# Substitutions in a nanobody directed at threonine dehydratase

The target is a threonine dehydratase from Bacillaceae, or possibly one domain of it. Its binding site consists mainly of β-strands presenting charged and aromatic side chains.

Target sequence: MEFSLSSFDGALPVEVTIDEENGRYMIRKSDRSGEYFNSPNELIQWVKAHFHEEDFCHPDEFRGMLDKLTDYELNGAYF

Starting nanobody: EVQLVESGGGVVQPGGSLRLSCAASGFTFSSYDMHWVRQAPGKGPEWVSSILGEDQFRFYADSVKGRFTISRDNSKNTLYLQMNSLRPEDTALYYCARTPLDYNIYPRNLEVYDYSSQGTLVTVSS

Predicted starting complex, target first:
């Protein structure tokens, strides 16, 4: 699953990637910096600790992302 | 033949700076994600930093964030690591590494590199 969120602090979107098939868990931030993670749960905890709704142009998209990440964390796959 | 040759190591006092270079040949350098890895005496290898080939996003280990800067010059086929505010715990053998083009597994898993340089020693000591 991937998410792309416009933020107030840069021209580039924030991109969140959870790719279980390829073992790829990363965040690409608006300043062209990134975060790598060893698991989806590590990524999800990082998002909850470091991103806040008010950082994003569309808070409903951020809340929607958090809802999907929380479902992923609790249930694994959601079909 | 793929070759990675690093340089720029040496002895420096705490708080000092060094710039490492990694000259690449035998492949289309601009297409590949490139990495710096270090191995301190008596320890296992530790991932330091990565720069993507496609969009040049930069990634850093927490231990070096704000002090080290990875860069590349695709016209010179050269990878760099600018190391500032050096600490004794940065003492290690530093080498550059490449991941394969079709590789999707993340480079913090150090088994993912297909080629690595021999390494250059950085010693931070008063």
């Amino acid at each position: 699953m991937e998410f792309s969120l416009s933020s107030f602090d840069g021209a580039l979107p924030v991109e969140v990637t959870i790719d279980e098939e390829n073992g790829r868990y990363m965040i690409r931030k608006s300043d062209r910096s990134g975060e790598y993670f060893n698991s989806p749960n590590e990524l999800i905890q990082w998002v909850k600790a470091h991103f806040h709704e008010e950082d994003f142009c569309h808070p409903d998209e951020f809340r929607g992302m958090l809802d999907k990440l929380t479902d992923y964390e609790l249930n694994g796959a959601y079909f | 033949e793929v070759q990675l040759v690093e340089s720029g190591g040496g002895v420096v006092q705490p708080g000092g700076s060094l710039r490492l270079s990694c000259a690449a040949s035998g492949f289309t350098f601009s297409s590949y994600d490139m990495h710096w890895v270090r191995q301190a005496p008596g320890k296992g290898p530790e991932w330091v930093s990565s720069i993507l080939g496609e969009d040049q996003f930069r990634f850093y280990a927490d231990s070096v964030k704000g002090r080290f800067t990875i860069s590349r010059d695709n016209s010179k086929n050269t990878l760099y690591l600018q190391m500032n505010s050096l600490r004794p715990e940065d003492t290690a053998l530093y080498y550059c590494a490449r991941t394969p083009l079709d590789y999707n597994i993340y480079p913090r898993n150090l088994e993912v590199y297909d080629y690595s340089s021999q390494g250059t020693l950085v010693t931070v000591s008063s």

Numbering is sequential along each chain, not by an antibody scheme; residues named up to 38 belong to the target, and those from 47 onward to the binder. All structures and outcomes are computed predictions, untested by experiment.

Initially, the backbone of binder Arg58 hydrogen-bonds to those of target Arg32 and Gly34. Binder Trp47, Phe59, Tyr106 and Pro107 surround target Tyr36, while Asp55 and Lys65 form salt bridges with target Arg28 and Glu35, respectively. Each trial modifies the best design so far, called the parent, and only improvements are carried forward.

## Asp55Glu

Asp55, in CDR2, pairs with target Arg28 and hydrogen-bonds to Arg32. Relative to the parent, Asp55Glu gives a roughly equivalent predicted binder. The longer glutamate only grazes Arg32, suggesting that the original contacts are dispensable here.

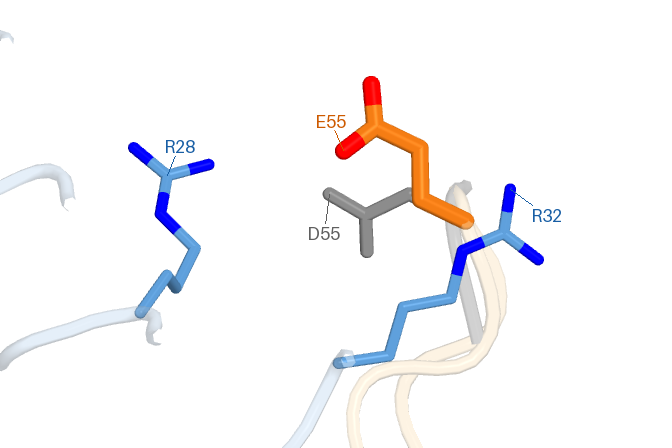
Asp55Glu near target Arg28 and Arg32, with the old side chain gray, the new orange and target residues blue. These views use one predicted model apiece and draw its polar contacts as dashes; some don't hold up in repeat predictions, and the text doesn't count them.

## Leu52Phe and Phe57Trp

Leu52 brushes target Tyr36, and Phe57 rests against Arg28, Arg32 and Ser33. With both enlarged, the modelled interaction is essentially undisturbed. Phe52 makes marginal contacts, Trp57 lies against Arg28, Lys29 and Arg32, and the Asp55 salt bridge disappears, perhaps offsetting any gain.

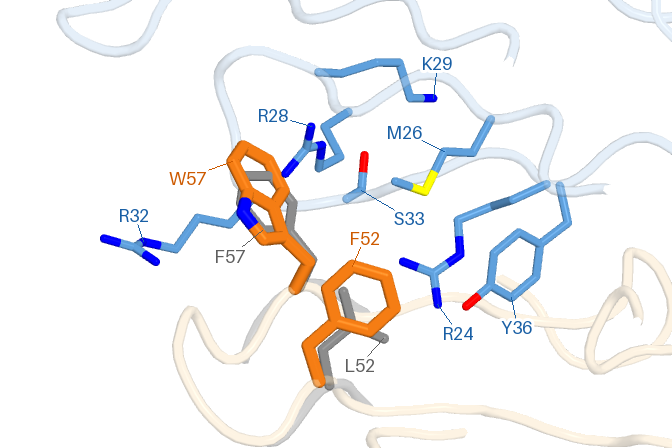
Leu52Phe and Phe57Trp near target Arg28, Arg32 and Tyr36.

## Phe59Trp and Pro107Ala

Phe59 lies across target Gly34, Glu35 and Tyr36, and Pro107, in CDR3, also meets Tyr36. The pair amounts to a downgrade in predicted binding. No reliable bound arrangement emerges, and the two effects cannot be separated.

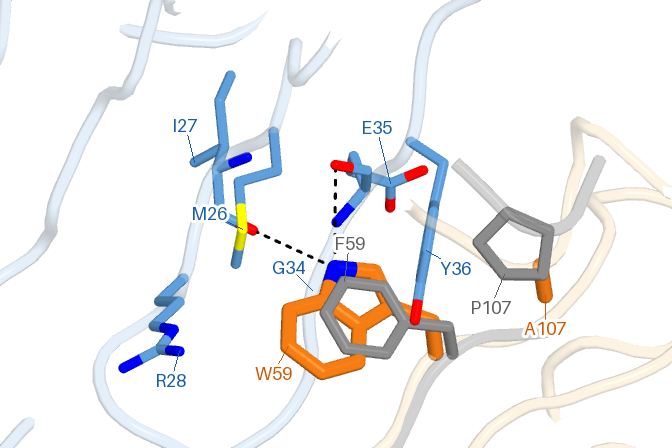
Phe59Trp and Pro107Ala near target Gly34 and Tyr36.

## Phe59Leu

Leucine alone now replaces the ring covering target Gly34 to Tyr36. On this prediction, binding would be weaker. The binder's placement becomes uncertain. Because glycine leaves the strand's backbone exposed, a flat ring plausibly fits there better than a branched side chain.

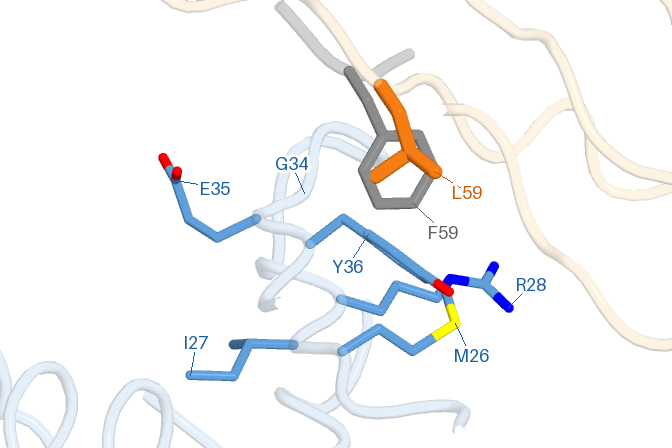
Phe59Leu near target Gly34, Glu35 and Tyr36.

## Leu52His and Phe59Asn

Two hydrophobic neighbours of target Tyr36, the peripheral Leu52 and the closely packed Phe59, become polar. Once both substitutions are introduced, the nanobody is expected to bind more weakly. Its contacts are unresolved, but lost nonpolar packing is a reasonable explanation.

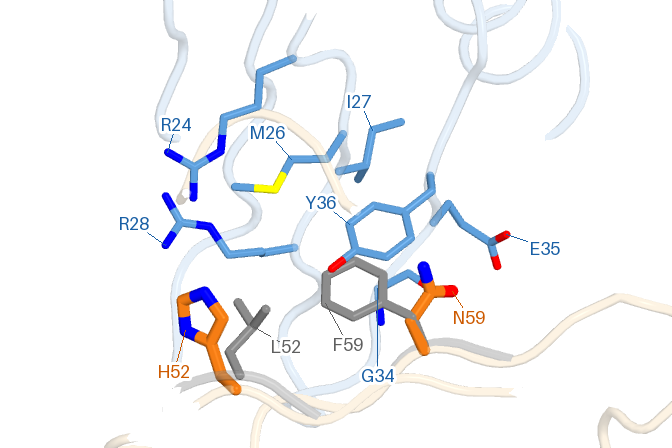
Leu52His and Phe59Asn overlaid on the parent's pose, near target Gly34 and Tyr36.

## Phe59Leu and Tyr106Asp

This trial removes two rings that contact target Tyr36. Computed binding comes out weaker than for the parent, without a dependable pose. Phe59Leu alone is already unfavourable, so little can be inferred about Asp106.

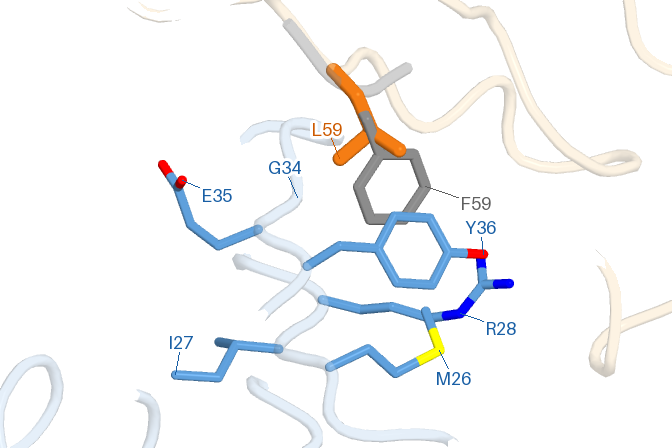
Phe59Leu beside target Gly34 to Tyr36.

## Tyr106His

Tyr106, in CDR3 against target Tyr36, gives way to a smaller ring. The variant is predicted to bind about as well as the parent. His106 keeps the packing and adds a hydrogen bond to the target Phe37 backbone, with no evident benefit.

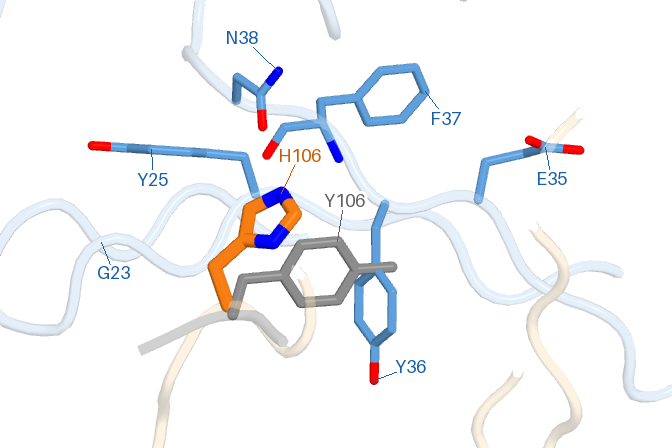
Tyr106His near target Tyr36 and Phe37.

## Arg58Leu and Phe59Leu

Arg58 pairs with the target backbone at Arg32 and Gly34, beside the patch under Phe59. With leucine at both positions, the modelled interaction is undermined. No trustworthy geometry results. Leucine can form the same backbone bonds, so the missing ring is the simpler explanation.

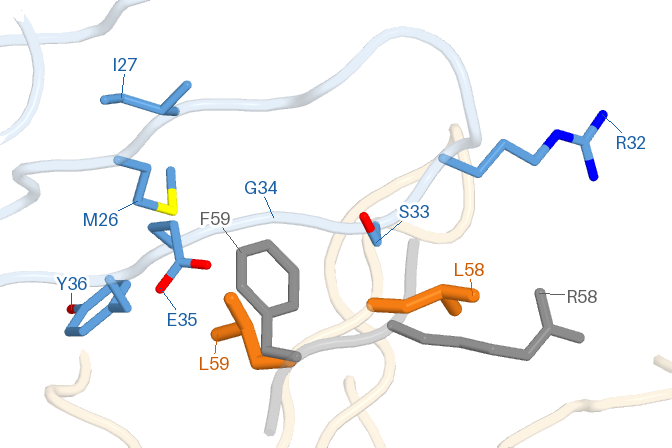
Arg58Leu and Phe59Leu near target Arg32, Gly34 and Tyr36.

## Asp55Glu and Ile105Thr

Asp55 engages target Arg28 and Arg32, whereas Ile105, in CDR3, has no stable target contact. Together the substitutions are a predicted upgrade to binding, and the variant becomes the parent. Glu55 forms a salt bridge and a backbone hydrogen bond with Arg32, and Thr105 skims Arg24 and Tyr36. Since Asp55Glu alone is neutral, the gain probably requires the smaller, more polar Thr105, alone or with Glu55.

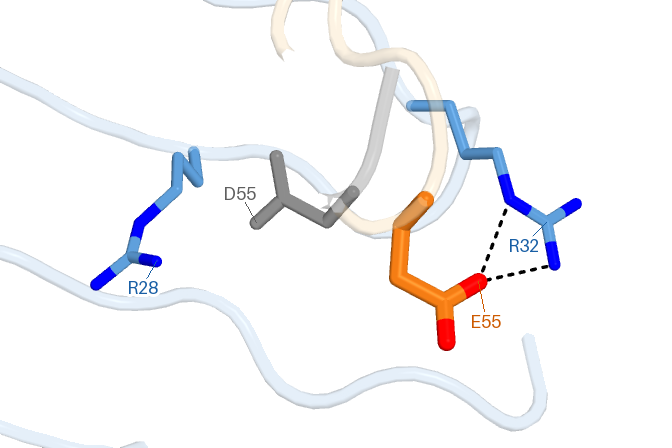
Asp55Glu beside target Arg28 and Arg32.

## Phe59Leu on the Glu55, Thr105 parent

Phe59 now touches target Met26 as well as Gly34 to Tyr36. On this prediction, leucine would make binding far weaker. The complex is poorly defined, suggesting that the retained substitutions cannot compensate for the ring.

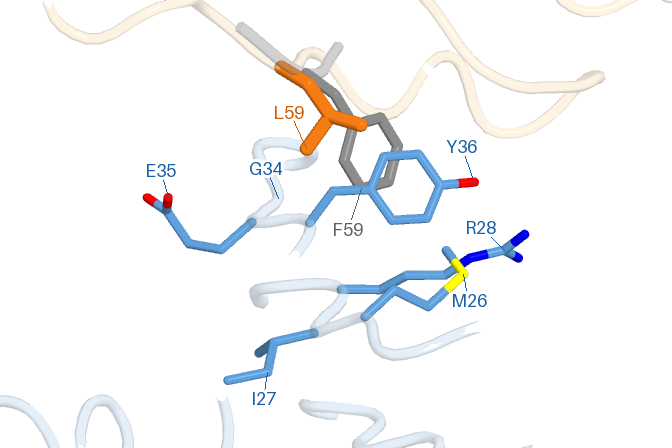
Phe59Leu near target Met26, Gly34 and Tyr36.

## Phe59Leu and Asn104His

Asn104 hydrogen-bonds to target Asp19 and leans on the loop residue Asn22, while Phe59 covers the strands. Once both are replaced, the nanobody becomes a far weaker predicted binder. It has no settled placement, and Phe59Leu could account for the whole loss.

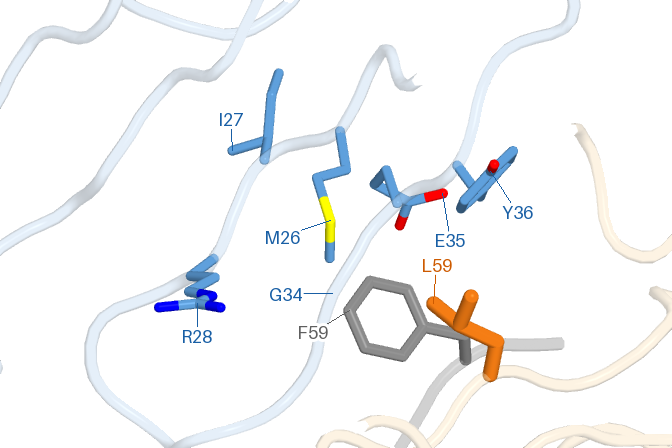
Phe59Leu beside target Met26 and Gly34 to Tyr36.

## Tyr106Leu

In this parent, Tyr106 rests on target Phe37. With leucine, computed binding comes out weaker. Leu106 makes only glancing contacts with target Gly23, Arg24, Tyr25, Phe37 and Asn38. Given that histidine was tolerated earlier, this position may prefer some polarity.

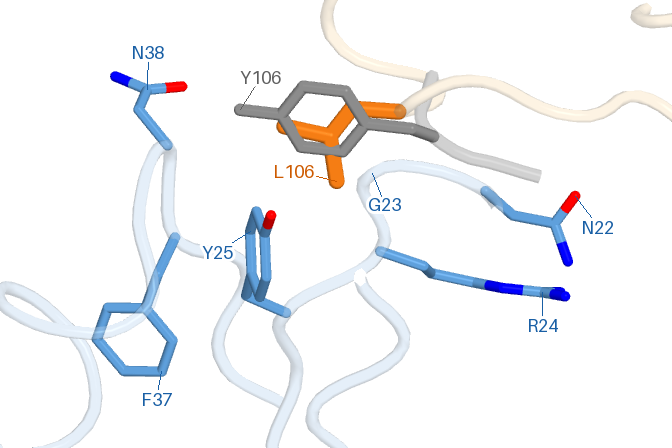
Tyr106Leu near target Arg24, Phe37 and Asn38.

## Phe59Trp

A larger ring replaces Phe59 over target Met26 and Gly34 to Tyr36. Relative to the parent, this gives a far poorer predicted binder. No convincing pose remains, so aromatic character seems insufficient; size and shape probably matter too.

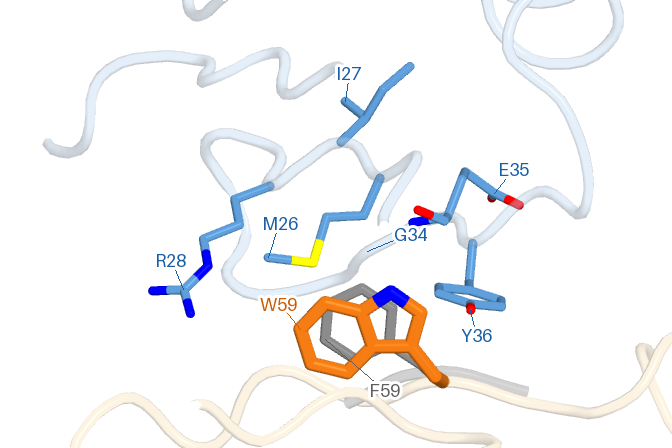
Phe59Trp near target Met26, Gly34 and Tyr36.

## Gln56Leu and Tyr106Asp

Gln56, in CDR2, just reaches target Arg32, and Tyr106 contacts Phe37. Owing to the two substitutions, the modelled interaction is reinforced, and both are retained. Leu56 stays peripheral, Asp106 sits against target Tyr36, and binder Arg108 gains a hydrogen bond to the Phe37 backbone. A small polar residue may let CDR3 settle differently, although neither substitution is isolated.

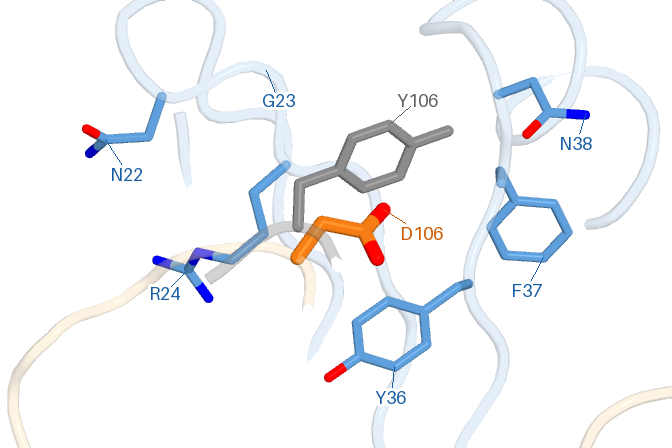
Tyr106Asp near target Arg24, Tyr36 and Phe37.

## Arg58Leu and Phe59Leu on the Leu56, Asp106 parent

Arg58 still pairs with the target backbone, and Phe59 still covers Met26 and Gly34 to Tyr36. Two leucines here represent a large downgrade in expected binding. The binder cannot be placed reliably, again consistent with a need for the phenyl ring.

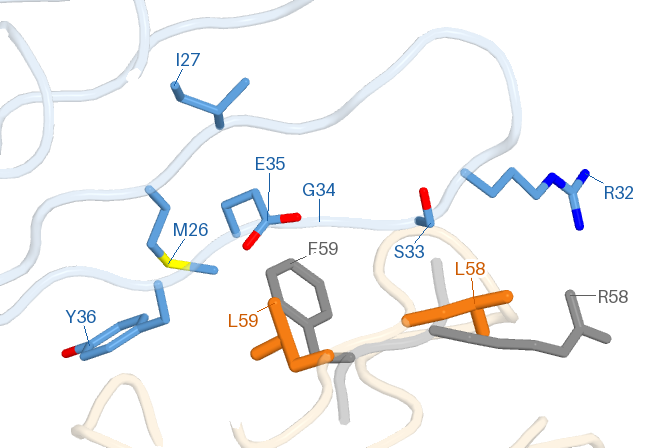
Arg58Leu and Phe59Leu beside target Arg32 to Tyr36.

## Leu56Asp and Phe59Leu

Leu56, at the fringe of target Arg32, becomes acidic, while Phe59 loses its ring over Gly34. On this prediction, binding would be far weaker. The new contacts are uncertain, and any attraction to Arg32 apparently fails to offset Phe59Leu.

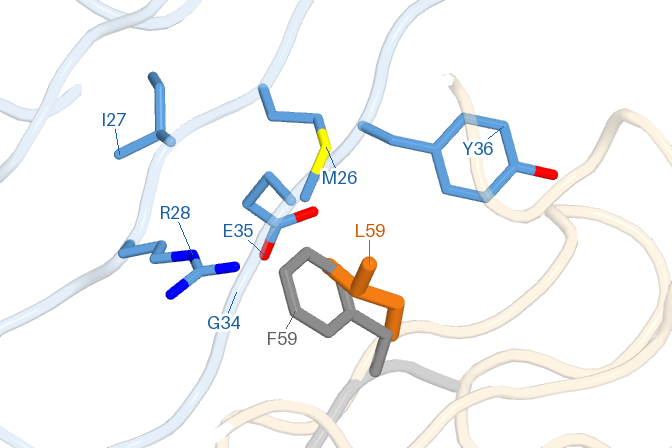
Phe59Leu near target Met26, Glu35 and Tyr36.

## Thr105Gly

Thr105 lightly contacts target Arg24 and Tyr36. Once glycine is introduced, the nanobody becomes a tighter predicted binder and the new parent. Gly105 only grazes Asn22 and Arg24, and Asp106 loses its packing against Tyr36, so contacts do not explain the gain. Glycine may permit a more favourable loop conformation.

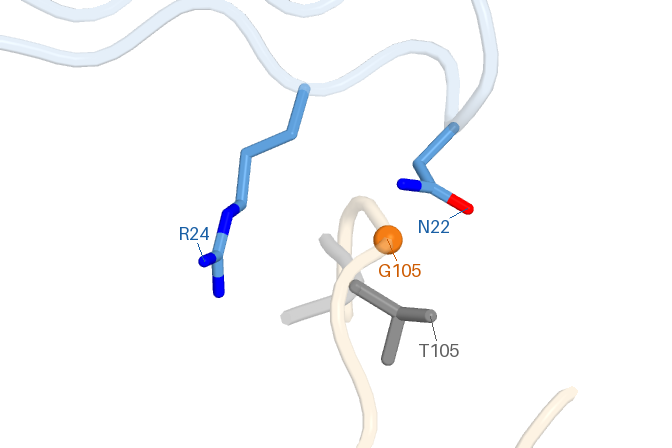
Thr105Gly near target Asn22 and Arg24.

## Ser50Arg

Ser50, at the base of CDR2, scarcely reaches target Tyr36. With arginine, computed binding comes out far weaker than for the parent. Arg50 packs against Tyr36 and hydrogen-bonds to it, but binder Asn104 loses its packing with target Asn22. The bulky side chain may displace CDR3, at a cost exceeding the local gain.

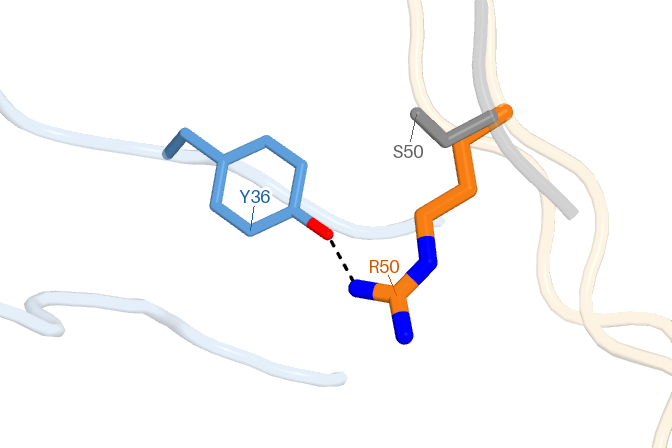
Ser50Arg beside target Tyr36.

## The design with Asp55Glu, Gln56Leu, Ile105Gly and Tyr106Asp

The best design overall comes from the Thr105Gly trial. It is predicted to bind far better than the starting nanobody, although its interface is modelled with only moderate confidence.

Final sequence: EVQLVESGGGVVQPGGSLRLSCAASGFTFSSYDMHWVRQAPGKGPEWVSSILGEELFRFYADSVKGRFTISRDNSKNTLYLQMNSLRPEDTALYYCARTPLDYNGDPRNLEVYDYSSQGTLVTVSS

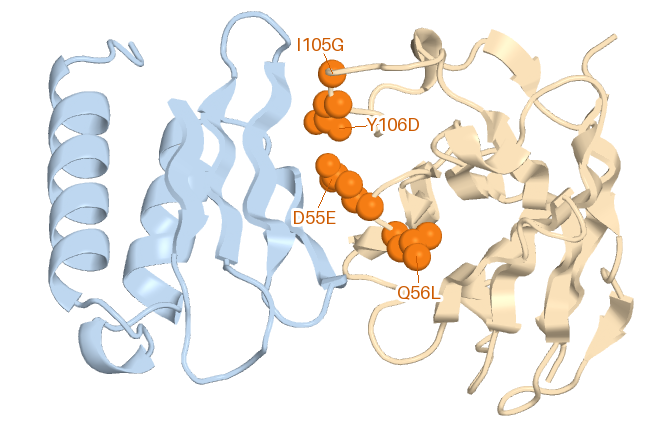
The final complex, with the target pale blue, the binder pale orange and side chains that differ from the start as orange spheres.

The predictions favour a binder that pairs its backbone at position 58 with target Arg32 and Gly34 and lays Phe59 across Gly34 to Tyr36. Binder Trp47, Pro107 and Arg108 complete the packing around Tyr36, and Arg108 also hydrogen-bonds to Phe37 and Asn38. On the flanks, an acid at 55 and an aromatic ring at 57 meet target Arg28 and Arg32, Lys65 pairs with Glu35, and Asn104 contacts Asn22 and Arg24. Trp47 and Lys65 are never varied, so their roles rest on the modelled structure alone.

In CDR3, the predictions favour glycine at 105 and a side chain with a polar group at 106, where aspartate is favourable in combination with Leu56. They disfavour leucine at 106, arginine at 50 and, most consistently, every tested replacement of Phe59.